The target is the integron cassette protein, from bacteria; the sequence shown may be one domain of it.

Target sequence: MNSKKPGASISPVEVVQIFGDGLQIRTHQGEFFLSYDDFPWFLDAPVGALRNVEEPAPGHFHWPELDVDLTDEMLAHPERFPLKSRL

The binder is a nanobody, and each chain is numbered sequentially from its first residue.

Starting binder sequence: QVQLVESGGGLVQAGGSLRLSCAASGSISKIDLMGWYRQAPGKERELVAAITRRGSTKYADSVKGRFTISRDNAKNTVYLQMNSLKPEDTAVYYCNFLVQFTRDGSPVFEDYWGKGTPVTVSS

Predicted starting complex, target first:
Amino acid sequence: MNSKKPGASISPVEVVQIFGDGLQIRTHQGEFFLSYDDFPWFLDAPVGALRNVEEPAPGHFHWPELDVDLTDEMLAHPERFPLKSRL
Amino acid sequence: QVQLVESGGGLVQAGGSLRLSCAASGSISKIDLMGWYRQAPGKERELVAAITRRGSTKYADSVKGRFTISRDNAKNTVYLQMNSLKPEDTAVYYCNFLVQFTRDGSPVFEDYWGKGTPVTVSS
């Protein structure tokens, strides 16, 4: 029997890989590398929590175990947000 | 309207300690990131410390081991405990909050800055 939950494997958003300095995700827009420098919400998070991502509305991504919300804009333009725009 | 108010700055001798506070006025449901920046005369503003809602922290190398950031989510307040202060820490300190709102079922993020609180460390 499949050890992965069937519904989770067909999610339109997925975490492709987790690295020591960030995570790679895939969306309908493509693949994005979310470094922990640019996306500090994921620092020190358990691997299982990082893998558990949902898309409750188009272009809105939610990690329920971390209570993190990201948007398409944040993935595409991280420089527009405070920690990325620091001097 | 959301306004950030810093307090706790002042004049202190080298080796001393200060504790900065920054609180948001108004009702805010979700603050994703809180941070402290500083700007010394003639220099660019630099990140000092940041803390996420989950409590993960990031510090500038120049303050690691001496400064501690913390947050009180019930009071929408961030703190910066500054120990072993040096004259090089002299600057105006600003707090910054990244606030999440919901509009039409989607997250919208806005960033707020305080007016600054001066810190002077004398030798």
């Amino acid at each position: 029997m499949n050890s992965k939950k069937p519904g989770a494997s067909i999610s339109p958003v997925e975490v492709v890989q987790i690295f020591g300095d960030g995570l790679q995700i895939r969306t309908h827009q493509g693949e994005f590398f979310l470094s922990y420098d640019d996306f500090p919400w994921f620092l020190d998070a358990p691997v299982g929590a990082l893998r558990n991502v949902e898309e409750p509305a188009p272009g809105h991504f939610h990690w329920p175990e971390l209570d993190v919300d990201l948007t398409d804009e944040m993935l595409a333009h991280p420089e527009r947000f405070p920690l990325k725009s620091r001097l | 309207q959301v306004q950030l108010v810093e307090s706790g700055g002042g004049l202190v001798q080298a080796g001393g300690s200060l504790r900065l506070s920054c609180a948001a006025s108004g009702s805010i449901s979700k603050i994703d990131l809180m941070g402290w920046y500083r700007q010394a005369p003639g220099k660019e503003r630099e990140l000092v410390a940041a803390i996420t809602r989950r409590g993960s922290t990031k510090y500038a190398d120049s303050v690691k081991g001496r400064f501690t950031i913390s947050r009180d989510n019930a009071k929408n307040t961030v703190y910066l405990q500054m120990n072993s202060l040096k004259p090089e820490d002299t600057a105006v300190y600003y707090c910054n909050f990244l606030v999440q709102f919901t509009r039409d079922g989607s997250p919208v993020f806005e960033d707020y800055w305080g007016k600054g609180t001066p810190v002077t460390v004398s030798s």

Every structure and every outcome here is computed, not measured: the effects are read from predicted complexes and judged at the binding interface.

What does Q to L at position 100, in the binder's CDR3 loop, do to its affinity for the target?

Prediction: It lowers it, so the reference remains the starting nanobody. Q100 hydrogen-bonds to the target's D69 and packs against it. With L100 the model no longer places the loop confidently, so no new contacts can be read. A likely reason is that leucine, being nonpolar, has nothing to offer an acidic partner.

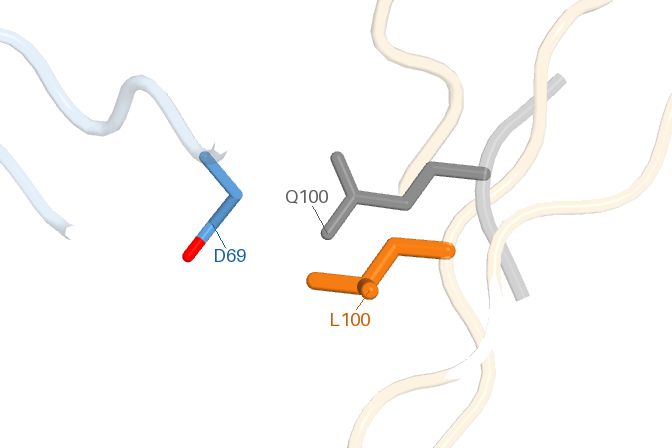
Close-up of Q to L at position 100, with the old side chain in gray, the new one in orange and the target's D69 in blue. Only one of the repeated predictions is pictured each time, with dashes for its possible hydrogen bonds; the text goes by what most predictions agree on, which may be fewer bonds.

Explain what D to T at position 32 (CDR1) and T to K at position 52 (CDR2), made together, do to the binding of the binder.

Prediction: They impair it severely, and neither is kept. In the reference, D32 hydrogen-bonds to the target's W41 and packs on it, while T52 packs on the target's P40. Neither new side chain is placed with confidence. Losing the aspartate's charge and polar contact may matter, but the pair cannot be untangled from this variant alone.

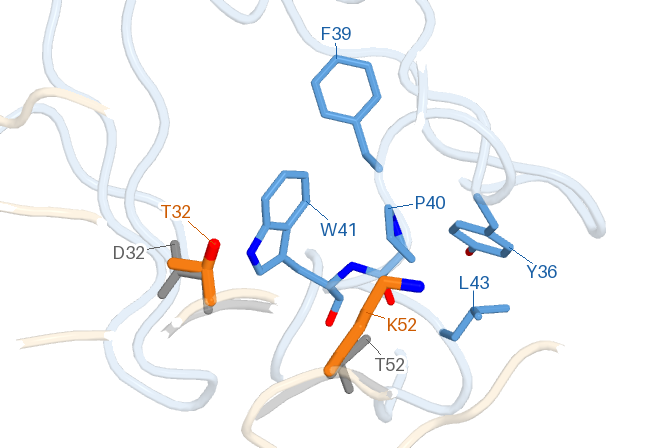
Close-up of D to T at position 32 and T to K at position 52, laid onto the earlier pose, near the target's P40, W41 and L43.

I would like to ask, if you don't mind, whether L to F at position 98, in CDR3, is bad news for the binding of the binder.

Prediction: No, it's good news, and F98 joins the reference. L98 packs on the target's W41 and P82; F98 keeps both and also reaches M74 and F81. The larger aromatic ring probably covers more of this greasy patch. Elsewhere, the binder's K30 gains a hydrogen bond to the backbone of the target's D67.

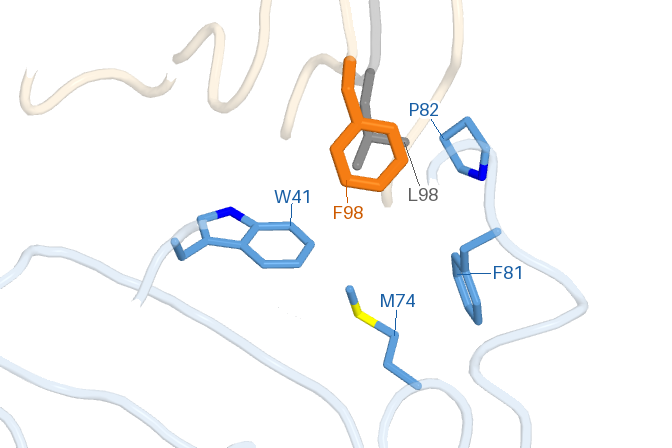
Close-up of L to F at position 98, with the target's W41, M74, F81 and P82.

Is the pair L to I at position 33 (CDR1) and Q to R at position 100 (CDR3) harmful or helpful to the complex with the target?

Prediction: Helpful, and both mutations enter the reference. I33 still packs on the target's P40 and W41 but loses L83. R100 forms salt bridges with the target's D67 and D69, and hydrogen-bonds to the backbone of D67. In exchange, the binder's K30 gives up its salt bridge with D69 and its hydrogen bond to the D67 backbone. Positive charge facing two acids is a plausible source of the gain, though the two mutations are not tested apart.

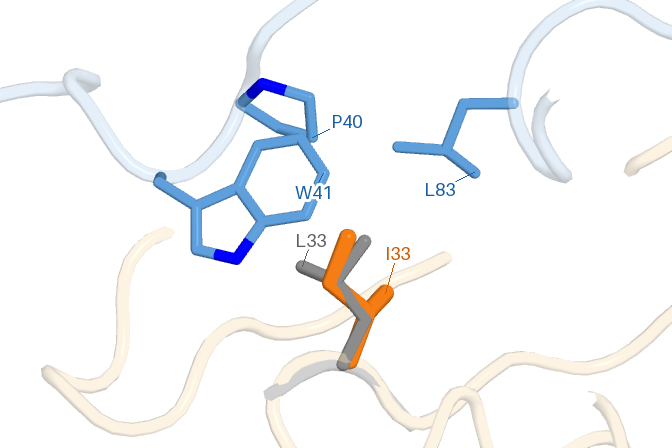
Close-up of L to I at position 33, with the target's P40, W41 and L83.

How does P to Q at position 107, in CDR3, change affinity for the target?

Prediction: It probably lowers it, and by a wide margin; P107 stays. The proline packs on the target's H60 and D69, whereas Q107 keeps only D69. One lost contact seems small for so large a drop. Perhaps the loop also relies on proline's rigidity, which glutamine lacks.

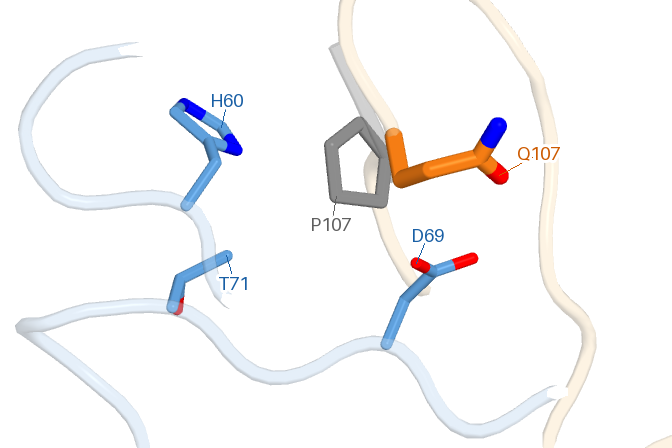
Close-up of P to Q at position 107, with the target's H60, D69 and T71.

What does R to K at position 53, in CDR2, do to the binder's affinity for the target?

Prediction: It lowers it greatly, so the reference keeps R53. That arginine makes a salt bridge with the target's D67. Lysine carries the same positive charge, yet K53 has no reliably predicted placement. Charge alone, it seems, does not satisfy this position; the contacts don't say what else is missing.

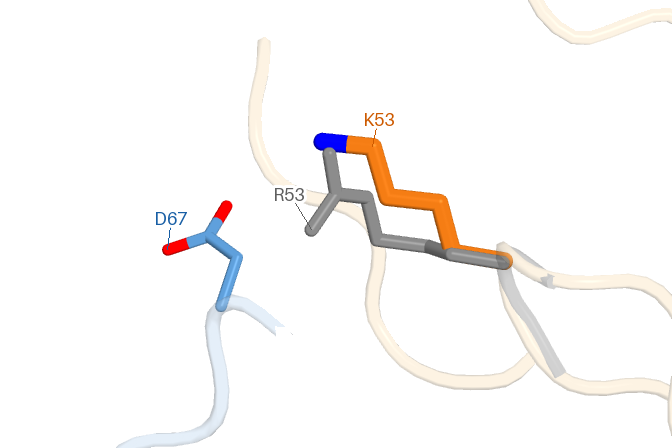
Close-up of R to K at position 53, laid onto the earlier pose, with the target's D67.

Explain what P to Y at position 107, in CDR3, does to the binding of the binder.

Prediction: It impairs binding badly, and the proline is retained. Counted by contacts, this is a surprise: Y107 still packs on the target's H60 and D69, adds T71 and hydrogen-bonds to D69. The only listed loss is the binder's R100 no longer packing on D67. The contacts don't account for the result, although tyrosine, like glutamine, lacks proline's rigid ring.

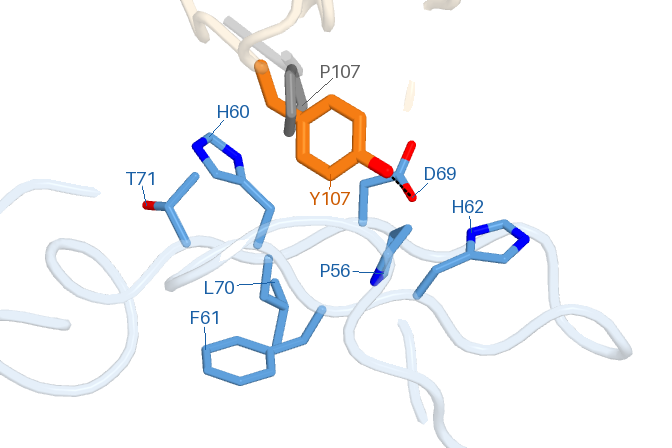
Close-up of P to Y at position 107, with the target's H60, D69 and T71 among the residues drawn.

I would like to ask, if you don't mind, whether D to N at position 32, in CDR1, is bad news for the binding of the binder.

Prediction: Yes, it's very bad news, and D32 stays in the reference. The aspartate hydrogen-bonds to the target's W41 and packs against it; N32 is not confidently positioned. Asparagine is nearly the same size and still polar, so the missing negative charge is the natural suspect.

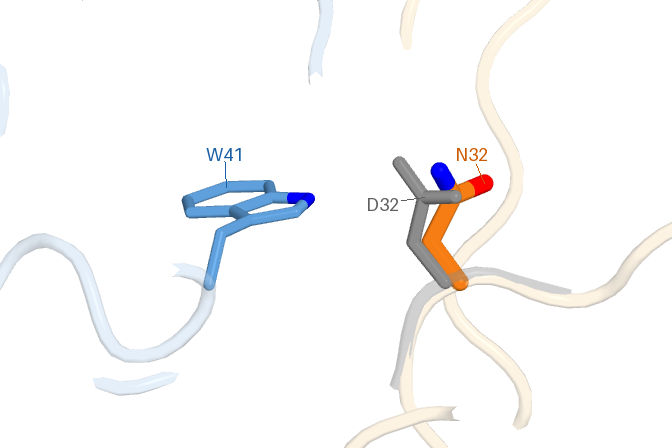
Close-up of D to N at position 32, laid onto the earlier pose, with the target's W41.

Is the pair S to I at position 56 and T to D at position 57, both in CDR2, harmful or helpful to the complex with the target?

Prediction: Harmful, and neither is adopted. S56 hydrogen-bonds to the target's D44 and to the backbone of L43, and packs on L43. I56 keeps only the packing, as a nonpolar side chain would. T57 has just a glancing contact with L43, and D57 has no lasting one. The lost hydrogen bonds are a reasonable explanation, but the blame cannot be divided with certainty.

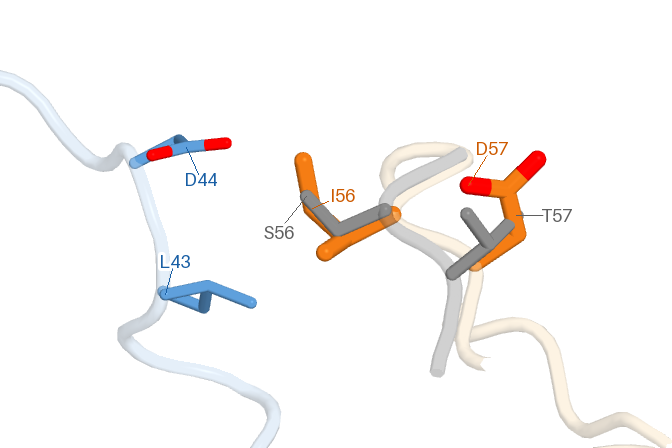
Close-up of S to I at position 56 and T to D at position 57, with the target's L43 and D44.

How does F to L at position 109, in CDR3, change affinity for the target?

Prediction: It probably lowers it, by a large amount, and F109 remains. The phenylalanine packs on the target's D69 and M74. The model gives L109 no dependable position. Leucine is greasy too, but smaller and not aromatic, so it may fill the site less well.

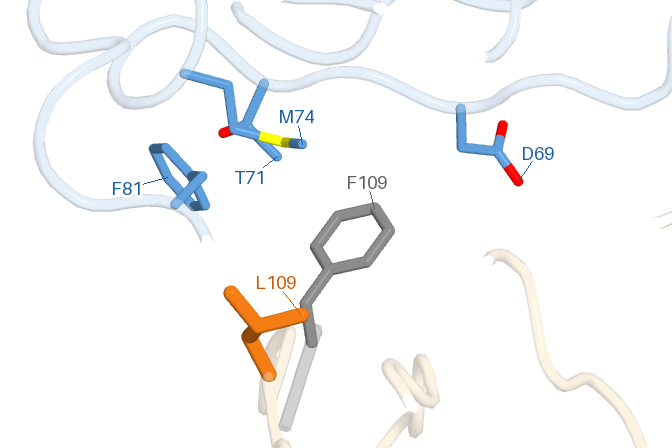
Close-up of F to L at position 109, laid onto the earlier pose, with the target's D69, T71, M74 and F81.

What does F to W at position 109, in CDR3, do to the binder's affinity for the target?

Prediction: It lowers it sharply, leaving the reference as it was. W109 holds on to the target's D69 and M74 and adds T71, while the binder's R54 gains a hydrogen bond to the D44 backbone. More contacts, then, yet a much poorer prediction. The contacts don't explain this; tryptophan's extra bulk may be a poor fit.

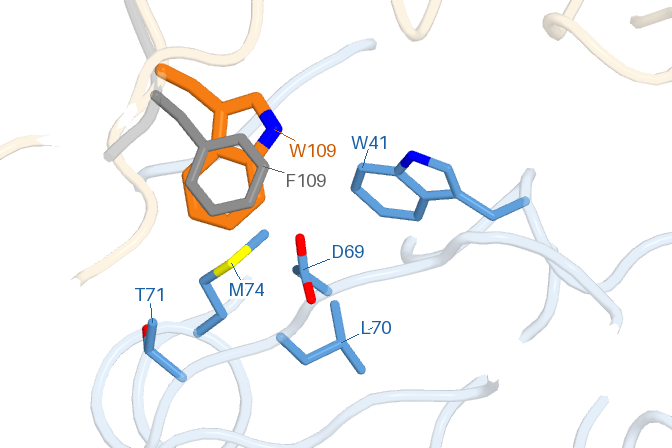
Close-up of F to W at position 109, with the target's W41, D69, L70, T71 and M74.

Explain what D to Y at position 111, near the end of CDR3, does to the binding of the binder.

Prediction: It strongly impairs binding, and D111 is kept. In the reference this aspartate has no lasting contact with the target, and Y111 cannot be placed confidently. Lost target contacts therefore don't explain the drop. The aspartate may matter within the binder itself, but that is only a guess.

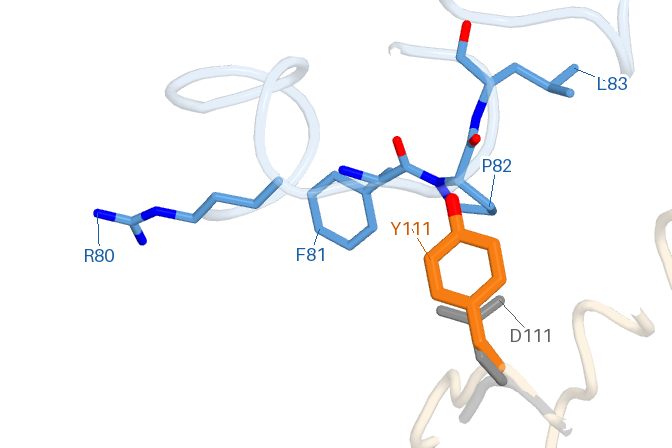
Close-up of D to Y at position 111, laid onto the earlier pose, with the target's R80, F81, P82 and L83.

I would like to ask, if you don't mind, whether R to L at position 100 together with P to L at position 107, both in CDR3, is bad news for the binding of the binder.

Prediction: Yes, it's decidedly bad news, and neither leucine is taken up. R100 has salt bridges to the target's D67 and D69, and P107 packs on H60 and D69. Neither replacement settles into a confident position. Leucine cannot replace arginine's charge, which probably hurts, but how much each mutation contributes is unknown.

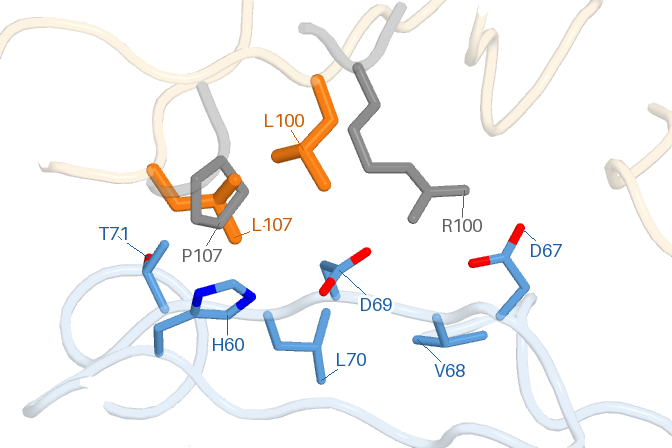
Close-up of R to L at position 100 and P to L at position 107, with the target's H60, D67 and D69 among the residues drawn.

Is R to H at position 53, in CDR2, harmful or helpful to the complex with the target?

Prediction: Helpful, and H53 enters the reference. The arginine's salt bridge with the target's D67 disappears; in its place H53 hydrogen-bonds to the backbone of L66 and D67. The binder's A50 also stops packing on L83. Perhaps those backbone hydrogen bonds suit this spot better than a salt bridge does.

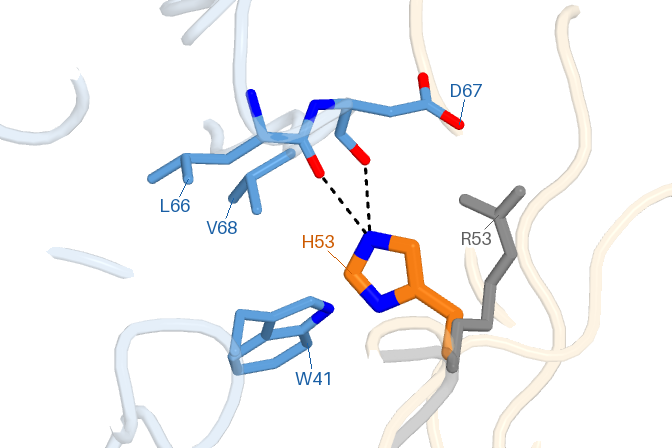
Close-up of R to H at position 53, with the target's W41, L66, D67 and V68.

How does D to N at position 32 (CDR1) combined with P to L at position 107 (CDR3) change affinity for the target?

Prediction: It probably lowers it by a wide margin, so both original residues stay. D32 hydrogen-bonds to and packs on the target's W41; P107 packs on H60 and D69. Neither N32 nor L107 is confidently placed. The loss of D32's charge is a likely contributor, but the share due to L107 can't be read from the pair.

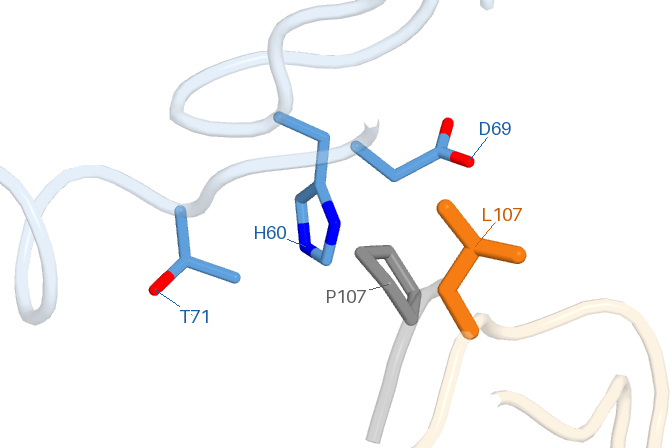
Close-up of P to L at position 107, with the target's H60, D69 and T71.

What does D to P at position 111, in CDR3, do to the binder's affinity for the target?

Prediction: It lowers it markedly, and the aspartate holds its place. D111 only grazes the target's P82, and P111 has no trustworthy position. Once again there is too little contact to explain the size of the effect. Proline, like tyrosine, removes the negative charge, which may serve the loop rather than the target.

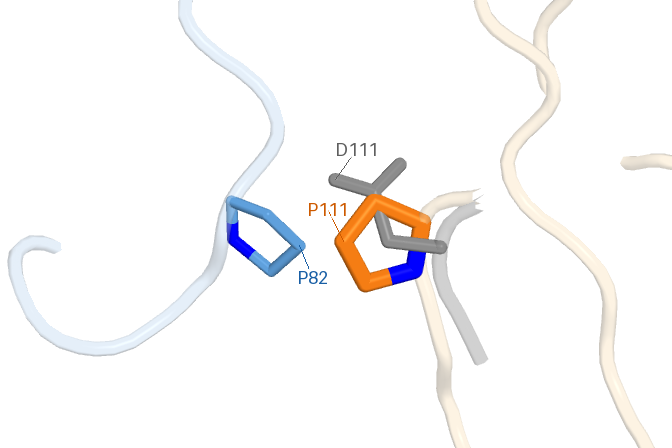
Close-up of D to P at position 111, laid onto the earlier pose, with the target's P82.

Explain what N to F at position 96, in CDR3, does to the binding of the binder.

Prediction: It leaves binding about unchanged, and the reference keeps N96. The asparagine only brushes the target's L83, whereas F96 packs on both P82 and L83. The binder's K58 also gains a hydrogen bond to the D37 backbone. Why these additions bring no predicted benefit, the contacts don't show.

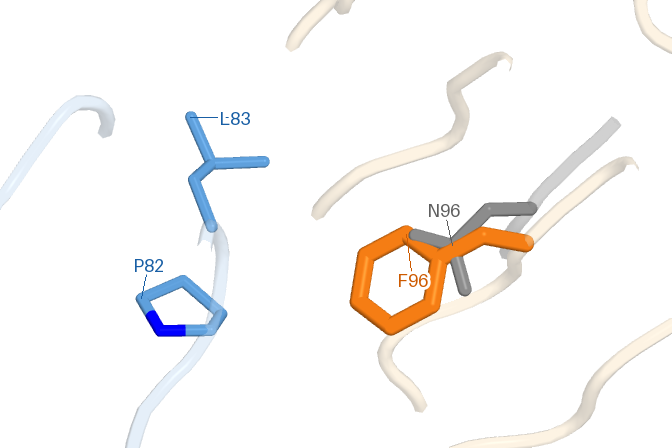
Close-up of N to F at position 96, with the target's P82 and L83.

I would like to ask, if you don't mind, whether R to E at position 54, in CDR2, is bad news for the binding of the binder.

Prediction: Yes, it's very bad news, and R54 stays. The arginine hydrogen-bonds to the backbone of the target's L43 and packs on A45 and L66. E54 finds no confident placement. The mutation turns a positive charge negative, probably a poor choice near the target's acidic D44.

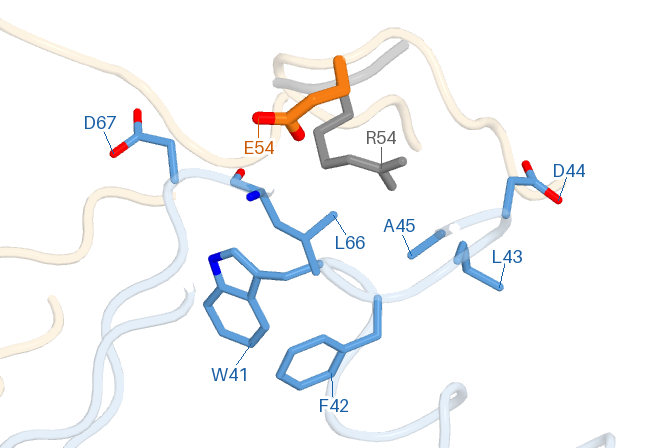
Close-up of R to E at position 54, laid onto the earlier pose, with the target's L43, D44, A45 and L66 among the residues drawn.

The overall best is the reference as it now stands, carrying L to I at position 33, R to H at 53, L to F at 98 and Q to R at 100. It is predicted to be far better than the start, though its modelled interface is only moderately confident.

Final binder sequence: QVQLVESGGGLVQAGGSLRLSCAASGSISKIDIMGWYRQAPGKERELVAAITHRGSTKYADSVKGRFTISRDNAKNTVYLQMNSLKPEDTAVYYCNFFVRFTRDGSPVFEDYWGKGTPVTVSS

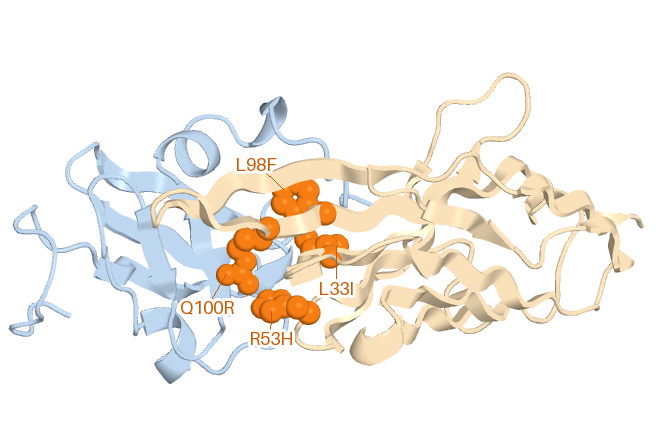
The whole final complex, with the target in pale blue, the binder in pale orange and the side chains that differ from the start as orange spheres.

So what does this target want from a binder? The predictions favor positive charge at position 100, facing the target's D67 and D69; leucine there fares poorly, though once only alongside another mutation. Position 98 favors a large aromatic side chain over W41 and P82. Position 109 favors phenylalanine itself, since both smaller leucine and bulkier tryptophan do much worse.

In CDR1, keep the aspartate at 32 beside W41. Isoleucine at 33 is acceptable, but its own effect is unproven. In CDR2, histidine at 53 is favored over arginine, and lysine is to be avoided. Keep arginine at 54, and avoid reversing its charge. A polar serine at 56 looks wise near L43 and D44, though it was tested only in a pair.

Keep proline at 107 and aspartate at 111, even though contacts alone don't explain their importance. Position 96 appears tolerant. And take one caution from tyrosine at 107 and tryptophan at 109: adding contacts does not guarantee a better predicted binder.